The target is a hydroxymyristoyl-ACP dehydratase from Bacteroidota, an enzyme of bacterial fatty acid synthesis. The binding site lay across several of its strands and the adjoining loops, where exposed methionines and a phenylalanine sat beside a pair of lysines.

Target sequence, possibly one domain of the protein: MLETKTFPKPEDILPHDKPMSLVDKITKFEYGLFLEAKTSFDPSSFFFQGHFTDNPITPGIILIETMFQTCGLYLRLSAEHSKEFQVIQGRAVKVKEASFLKEVKPNEEMTITVNYKHRMMNFFSFDCYIMLNDKVVCKSELVLS

Starting binder, a 64-residue miniprotein: SPLIFKTKEESIEFFGSNEEYFEELVENMRLYKAQGGKYTKEMLEEYEEAQEIFYKKYGKRVEL

Here is the predicted structure of the unmutated complex.
Amino acid sequence: MLETKTFPKPEDILPHDKPMSLVDKITKFEYGLFLEAKTSFDPSSFFFQGHFTDNPITPGIILIETMFQTCGLYLRLSAEHSKEFQVIQGRAVKVKEASFLKEVKPNEEMTITVNYKHRMMNFFSFDCYIMLNDKVVCKSELVLS
Amino acid sequence: SPLIFKTKEESIEFFGSNEEYFEELVENMRLYKAQGGKYTKEMLEEYEEAQEIFYKKYGKRVEL
């Protein structure tokens, strides 16, 4: 069953501050399955400066970090359901098979989905993707500890 | 579908008896240590238990 639409703000449950707090809001969460979030990047965001001259495009590494933070949101909400998800740091361990399929410009609203795969010891694996409208713009498997 | 285990023992049995998953676990442990993580006693015990299961099934070992 999907949780209610009232979710905590990402900046209230993750250790990130501006300018590295990249996720605007959680929109769906299902324990044991997935979390969906939304975000858009203001043109004044630091990572557009010089990337690229007169053609602002979101760097791929920022898209990866956005997916990592979204996995962190899943783990934080999951910790309310089970002690096994009480991860102290949520460190990035591995990025697997990352693909960058479409450019993301300022003010374009992205939907980020992280699908929980499994836990091995203290390693949490997710299949992640970012959608812009009906198109996948980025995807990867991410491992956090 | 995600993998969810009712007990730690079920998890250890599953990862020790599935070659791809055991190899991934060991790789993740190596990366964890490389980035400054320290293996706890519990982590090492779980690894050794899974390794014994793996050895019994596959006749080989994957060292940290």

The binder's second helix made most of the contacts, covering the target's Met120, Met121 and Phe123 and reaching its Lys94 and Lys96. None of these binders was made or tested, so every structure and binding effect is a prediction. Each round applied one or more swaps to the working design, the best binder up to that point.

## Round 1: Position 28

The first swap was asparagine 28 to histidine, in the second helix. The asparagine had hydrogen-bonded to the target's Lys94 and rested against Phe123.

Predicted affinity was lower, and the swap was dropped. Histidine kept Phe123 and reached the target's Val143, but the hydrogen bond disappeared, as did the contact between the binder's Tyr21 and Met120. A polar partner for Lys94 was probably worth more than extra bulk.

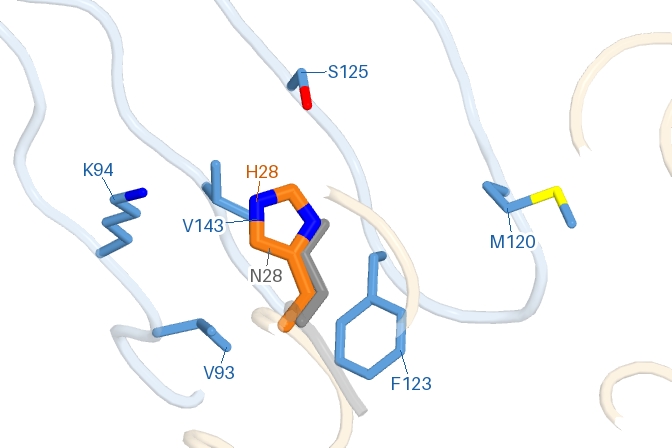
Asparagine 28 to histidine near Lys94, Phe123 and Val143, with the old side chain gray, the new one orange and target residues blue. Dashes in these pictures mark polar contacts in a single prediction; the discussion ignores those that don't recur across predictions.

## Round 2: Position 31

One turn along the helix, leucine 31 to glutamine replaced a side chain that lay against the target's Val93 and Lys94.

The variant scored below the working design, so leucine stayed. Glutamine only grazed those residues, and the binder's Gln35 traded its hydrogen bond to the target's Ala92 backbone for contact with Val93. Valine and the carbon stem of lysine form a greasy surface, which likely suited an amide poorly.

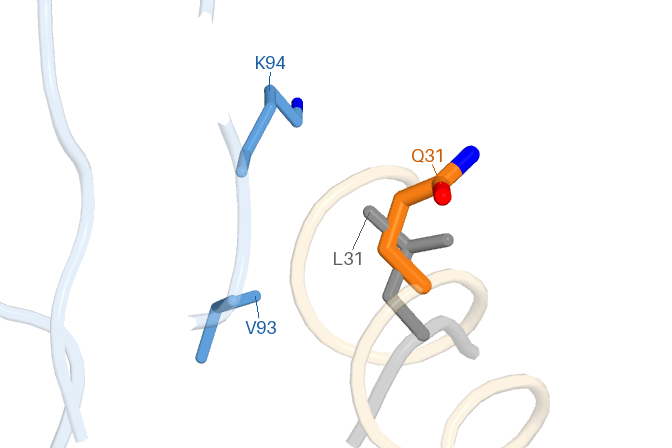
Leucine 31 to glutamine beside the target's Val93 and Lys94.

## Round 3: Position 46

In the third helix came glutamate 46 to methionine. The glutamate had only brushed the target's Met121.

Predicted binding was about the same, and glutamate was retained. Methionine did settle against Met121, but the added contact brought no evident benefit.

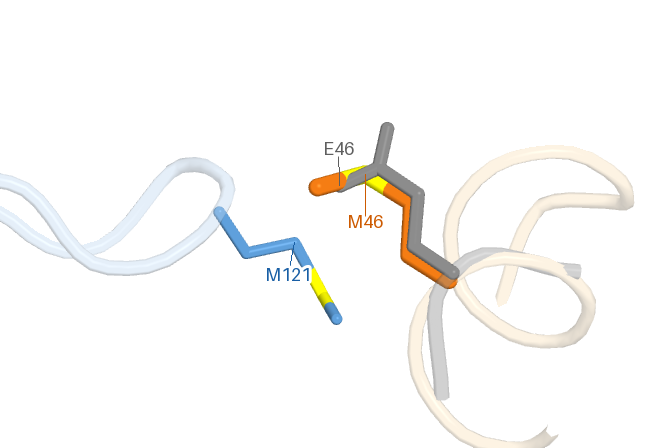
Glutamate 46 to methionine next to the target's Met121.

## Round 4: Positions 15, 24 and 27

Three swaps came together: phenylalanine 15 to tryptophan, glutamate 24 to aspartate and glutamate 27 to aspartate. Phe15, in the first helix, had touched the target's Arg119 and Met120. Glu24 had paired with Lys96 and touched Met120, while lying near the target's like-charged Glu141. Glu27 had paired with Lys94.

The trio was predicted to strengthen binding, and all three entered the working design. Trp15 covered Met120 and Met121, Asp27 kept its salt bridge, and Asp24 paired with both lysines without crowding Glu141. The shorter acid may have placed its charge better, though this round could not apportion credit.

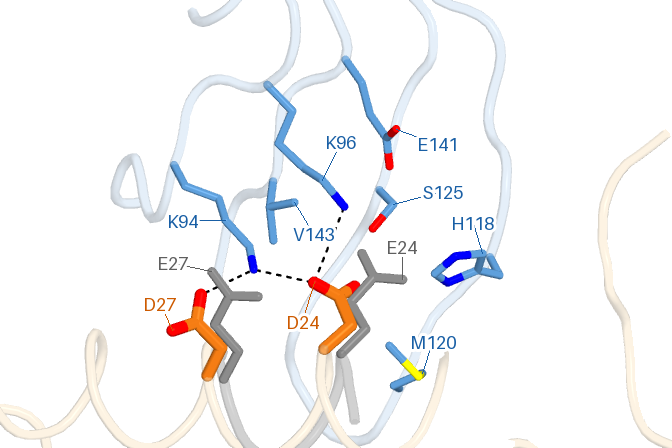
Glutamates 24 and 27 to aspartate, with the target's Lys94, Lys96, Met120 and Glu141.

## Round 5: Position 11

Serine 11 to alanine altered a first-helix residue with no lasting target contact.

Predicted affinity rose, and alanine was carried forward. It made no steady contact either, so the interface offered no explanation. Alanine favors helices more than serine does and may have steadied the binder's fold.

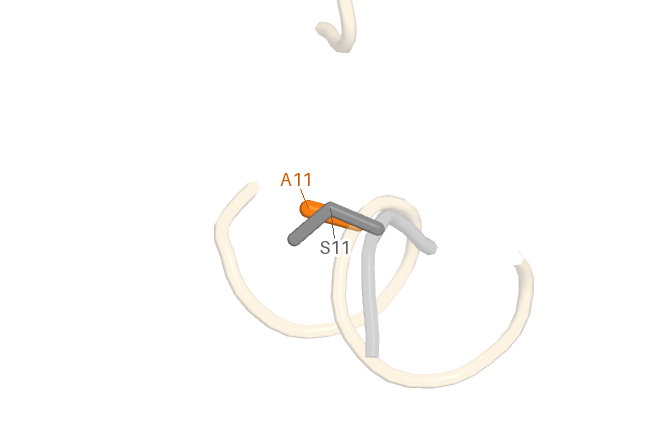
Serine 11 to alanine, with no target residue close enough to draw.

## Round 6: Position 46

Glutamate 46 to alanine shortened the side chain that skimmed the target's Met121.

This was predicted to weaken binding and was discarded. Alanine skimmed Met121 too, leaving the loss unexplained by contacts. Since methionine had been tolerated, a longer side chain may have mattered more than charge.

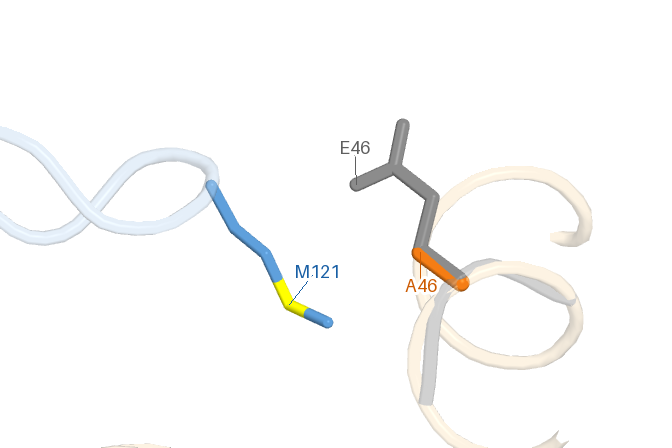
Glutamate 46 to alanine near the target's Met121.

## Round 7: Positions 2, 21 and 29

This round combined proline 2 to tryptophan, tyrosine 21 to alanine and methionine 29 to phenylalanine. Pro2, in the binder's opening loop, had rested on the target's Leu33 and Tyr116. In the second helix, Tyr21 had covered His118 and Met120, and Met29 had met Met121 and Phe123.

The variant scored far below the working design and was rejected. No reliable bound structure emerged, so new contacts could not be read. Removing one ring while forcing in two others plausibly spoiled the fit.

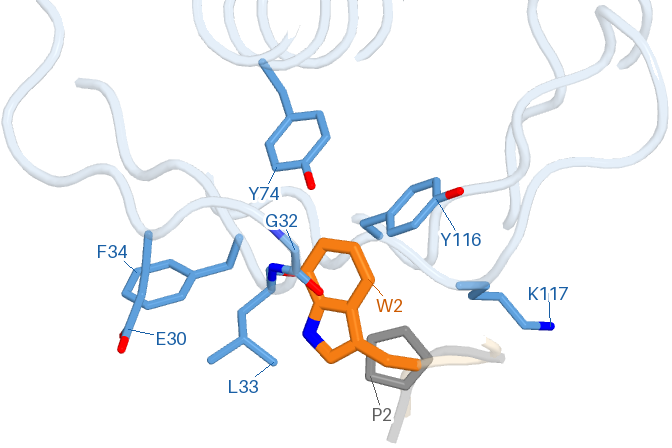
Proline 2 to tryptophan, laid onto the earlier design's pose near the target's Leu33, Tyr116 and Lys117.

## Round 8: Positions 2, 25 and 43

Next were proline 2 to glutamate, leucine 25 to phenylalanine and methionine 43 to glutamate. Pro2 had touched the target's Leu33 and Tyr116. Leu25 and the third helix's Met43 had both contacted Met121 and Phe123, with Leu25 also reaching Met120.

Predicted affinity fell sharply, and none was kept. The binder's placement was too uncertain to interpret. Charges on greasy surfaces or crowding at position 25 could have been responsible.

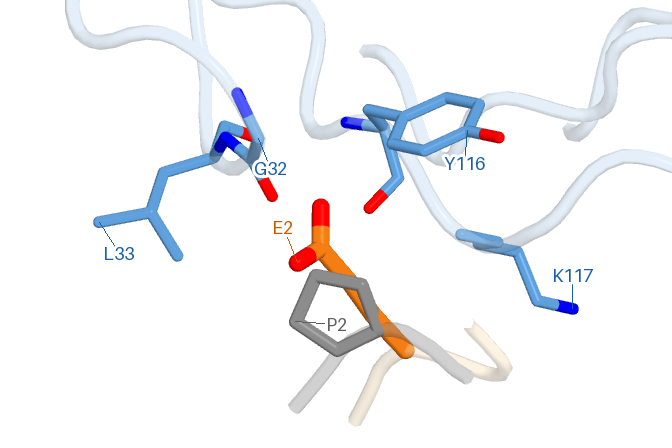
Proline 2 to glutamate by the target's Leu33, Tyr116 and Lys117.

## Round 9: Position 31

Leucine 31 to isoleucine reshaped the side chain lying on the target's Val93 and Lys94.

It scored above the working design and was adopted. The partners were unchanged, so contacts alone did not account for the gain. Isoleucine branches closer to the backbone and perhaps fitted this surface more snugly.

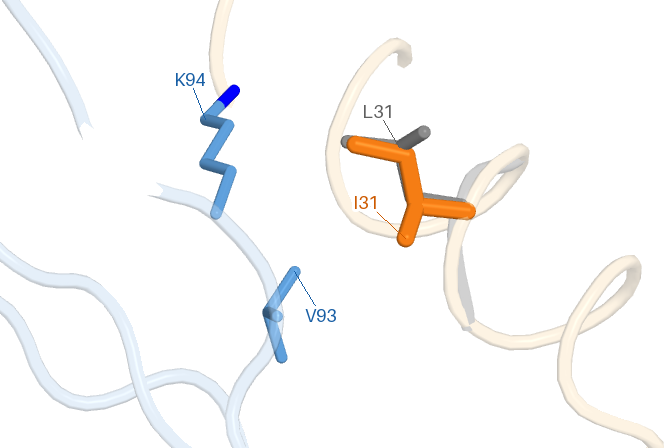
Leucine 31 to isoleucine against the target's Val93 and Lys94.

## Round 10: Position 28

Asparagine 28 to aspartate added a charge to a residue that hydrogen-bonded to the target's Lys94 and by now touched both Val93 and Phe123.

Predicted affinity hardly moved, and asparagine remained. Asp28 formed a salt bridge with Lys94, but the binder's Asp24 lost its hold on that lysine and on Met120. The new pairing seemed merely to replace an existing one.

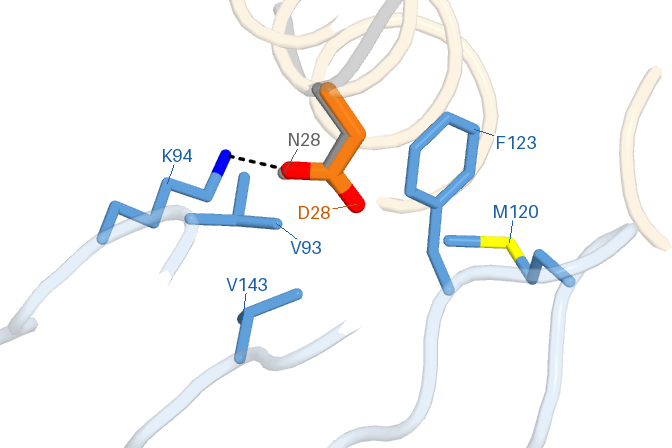
Asparagine 28 to aspartate among the target's Val93, Lys94 and Phe123.

## Round 11: Position 15

Tryptophan 15 to phenylalanine restored the original residue where the larger ring had covered the target's Met120 and Met121.

The two versions scored about level, so tryptophan stayed. Phenylalanine touched His118 and Met120, while the binder's Tyr21 and Asp24 slipped off Met120. Either ring apparently served, suggesting that round 4 owed its gain mainly to one or both aspartates.

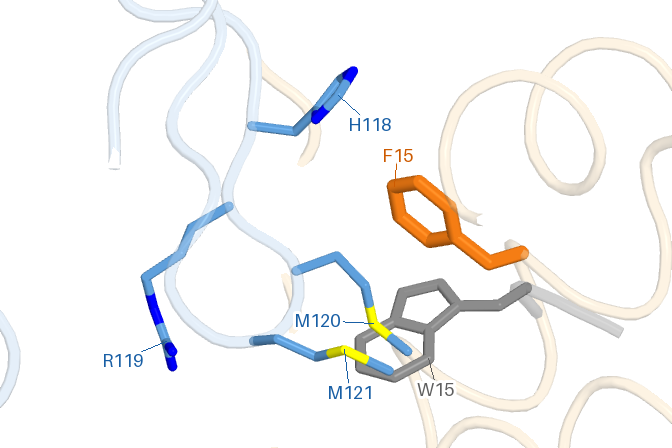
Tryptophan 15 to phenylalanine near the target's His118, Met120 and Met121.

## Round 12: Position 47

Tyrosine 47 to phenylalanine removed a hydroxyl from a third-helix residue that scarcely reached the target's Met121.

Predicted binding was essentially unchanged, and the swap was not taken up. Phenylalanine remained just as peripheral, so the hydroxyl probably contributed little.

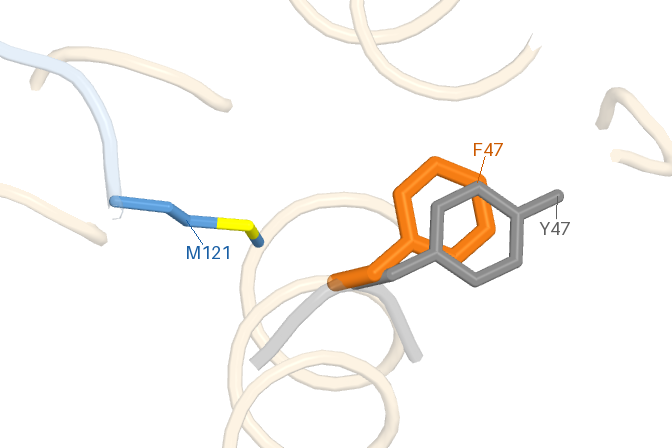
Tyrosine 47 to phenylalanine beside the target's Met121.

## Round 13: Positions 3, 31 and 32

The swaps were leucine 3 to tyrosine, isoleucine 31 to arginine and tyrosine 32 to histidine. Leu3, in the opening loop, had made a backbone hydrogen bond with the target's Lys117 and touched His118. Ile31 had lain on Val93 and Lys94, and Tyr32 on Phe123.

Together they were predicted to weaken binding greatly and were set aside. All three side chains kept their partners, but the backbone bond vanished and the binder's Pro2 left Leu33 and Tyr116. Arg31 also brought positive charge next to Lys94. Both the loosened loop and repulsion may have contributed.

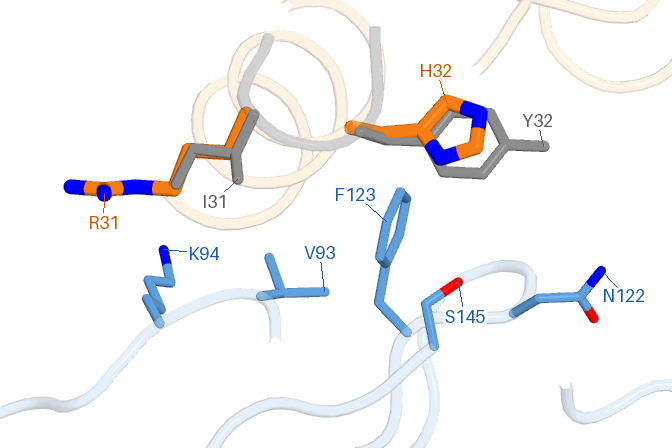
Isoleucine 31 to arginine and tyrosine 32 to histidine, with the target's Val93, Lys94 and Phe123.

## Round 14: Positions 21, 24 and 28

The second helix received tyrosine 21 to serine, aspartate 24 to tryptophan and asparagine 28 to tryptophan. Tyr21 had covered the target's His118 and Met120, Asp24 had paired with both lysines, and Asn28 had hydrogen-bonded to Lys94.

Predicted affinity was far lower, and the working design stood. The complex could not be modelled with confidence. Two bulky rings in place of lysine partners, plus the missing tyrosine, likely disrupted both charge pairing and shape.

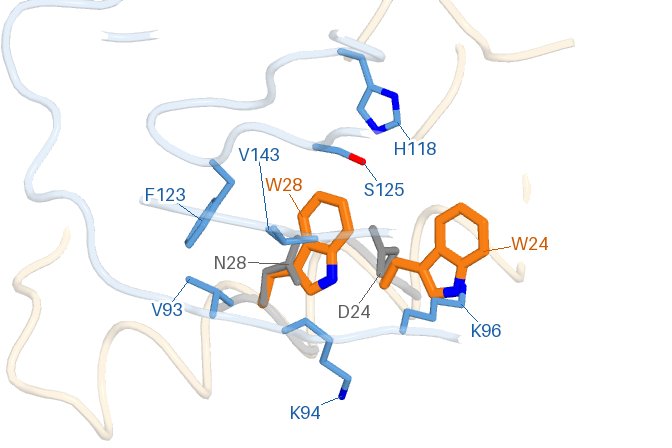
Aspartate 24 and asparagine 28 to tryptophan, near the target's Lys94, Lys96 and Phe123.

## Round 15: Positions 24, 31 and 37

Aspartate 24 to glutamate and isoleucine 31 to leucine were joined by glycine 37 to histidine. Asp24 had bridged the target's lysines, Ile31 had touched Val93 and Lys94, and Gly37, in a loop, had no steady contact.

The combination scored well below the working design and was abandoned. Glu24 lost both salt bridges, hydrogen-bonding to the target's His118 and Ser125 and approaching Glu141. Leu31 kept its partners, His37 grazed the target's Arg91, and the binder's Leu25 lost Phe123. This fitted a preference for the shorter acid, though leucine had already scored below isoleucine, and replacing glycine may have strained the loop.

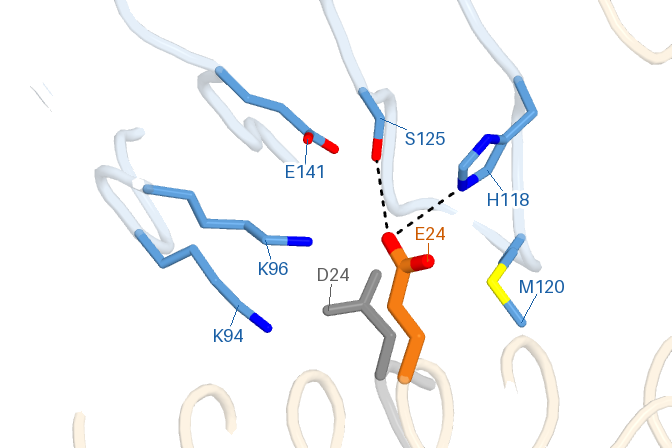
Aspartate 24 to glutamate among the target's Lys94, Lys96, His118, Ser125 and Glu141.

## Round 16: Positions 3, 24 and 32

Leucine 3 to isoleucine came with aspartate 24 to leucine and tyrosine 32 to isoleucine. Leu3 had held the target's Lys117 backbone and His118, Asp24 both lysines and Met120, and Tyr32 Phe123.

A large drop in predicted affinity ruled the set out. Ile3 kept the backbone bond but lost His118, Ile32 still met Phe123, and Leu24 retained only Met120. The missing salt bridges were a likely cause, although no swap was isolated.

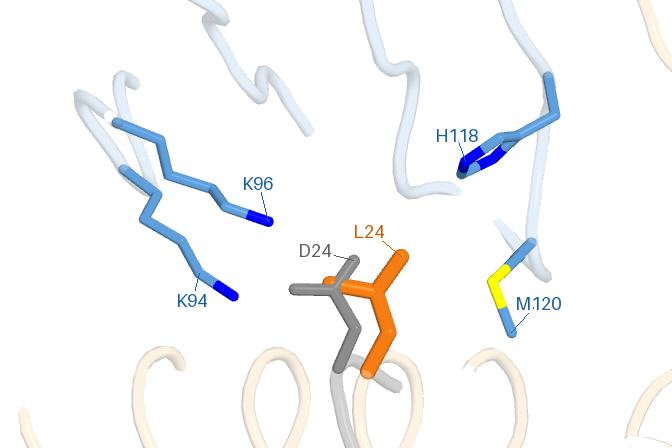
Aspartate 24 to leucine near the target's Lys94, Lys96 and Met120.

## Round 17: Position 31

Isoleucine 31 to alanine trimmed the side chain covering the target's Val93 and Lys94.

The swap was predicted to weaken binding, and isoleucine stayed. Alanine hardly reached Val93 and lost Lys94. With the glutamine result, this suggested that the position needed both size and hydrophobic character.

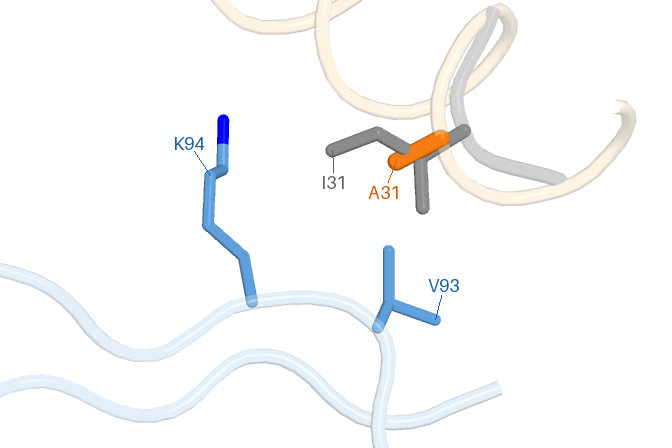
Isoleucine 31 to alanine beside the target's Val93 and Lys94.

## The final design

The best binder was the working design from round 9: SPLIFKTKEEAIEFWGSNEEYFEDLVDNMRIYKAQGGKYTKEMLEEYEEAQEIFYKKYGKRVEL

It carried Ala11, Trp15, Asp24, Asp27 and Ile31. Its interface was confidently modelled, and it scored far above the starting binder.

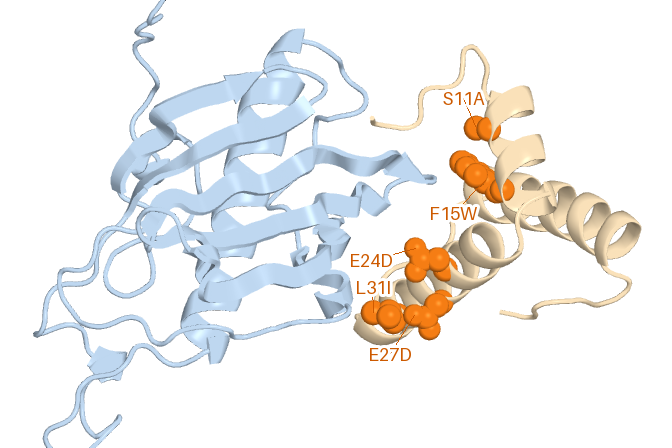
The final complex, with the target pale blue, the binder pale orange and side chains that differ from the start as orange spheres.

## What this target wants

The predictions favored short acids at binder positions 24 and 27, facing the target's Lys94 and Lys96, with a small polar partner for Lys94 at 28. For Val93 and the stem of Lys94, they favored isoleucine at 31 over leucine, with glutamine and alanine also falling short. Away from the interface, alanine was preferred to serine at 11.

The hydrophobic patch of Met120, Met121 and Phe123 was covered by an aromatic ring at binder position 15 and by Tyr21, Leu25, Met29, Tyr32 and Met43, while Pro2 and Leu3 held the neighboring strands. Apart from position 15, these were changed only in groups, so their individual worth remained uncertain.

The predictions argued against stripping Lys94 and Lys96 of their partners or shrinking position 46 to alanine. More tentatively, they disfavored positive charge beside Lys94, a long acid near Glu141, and bulky or charged replacements within the hydrophobic contacts.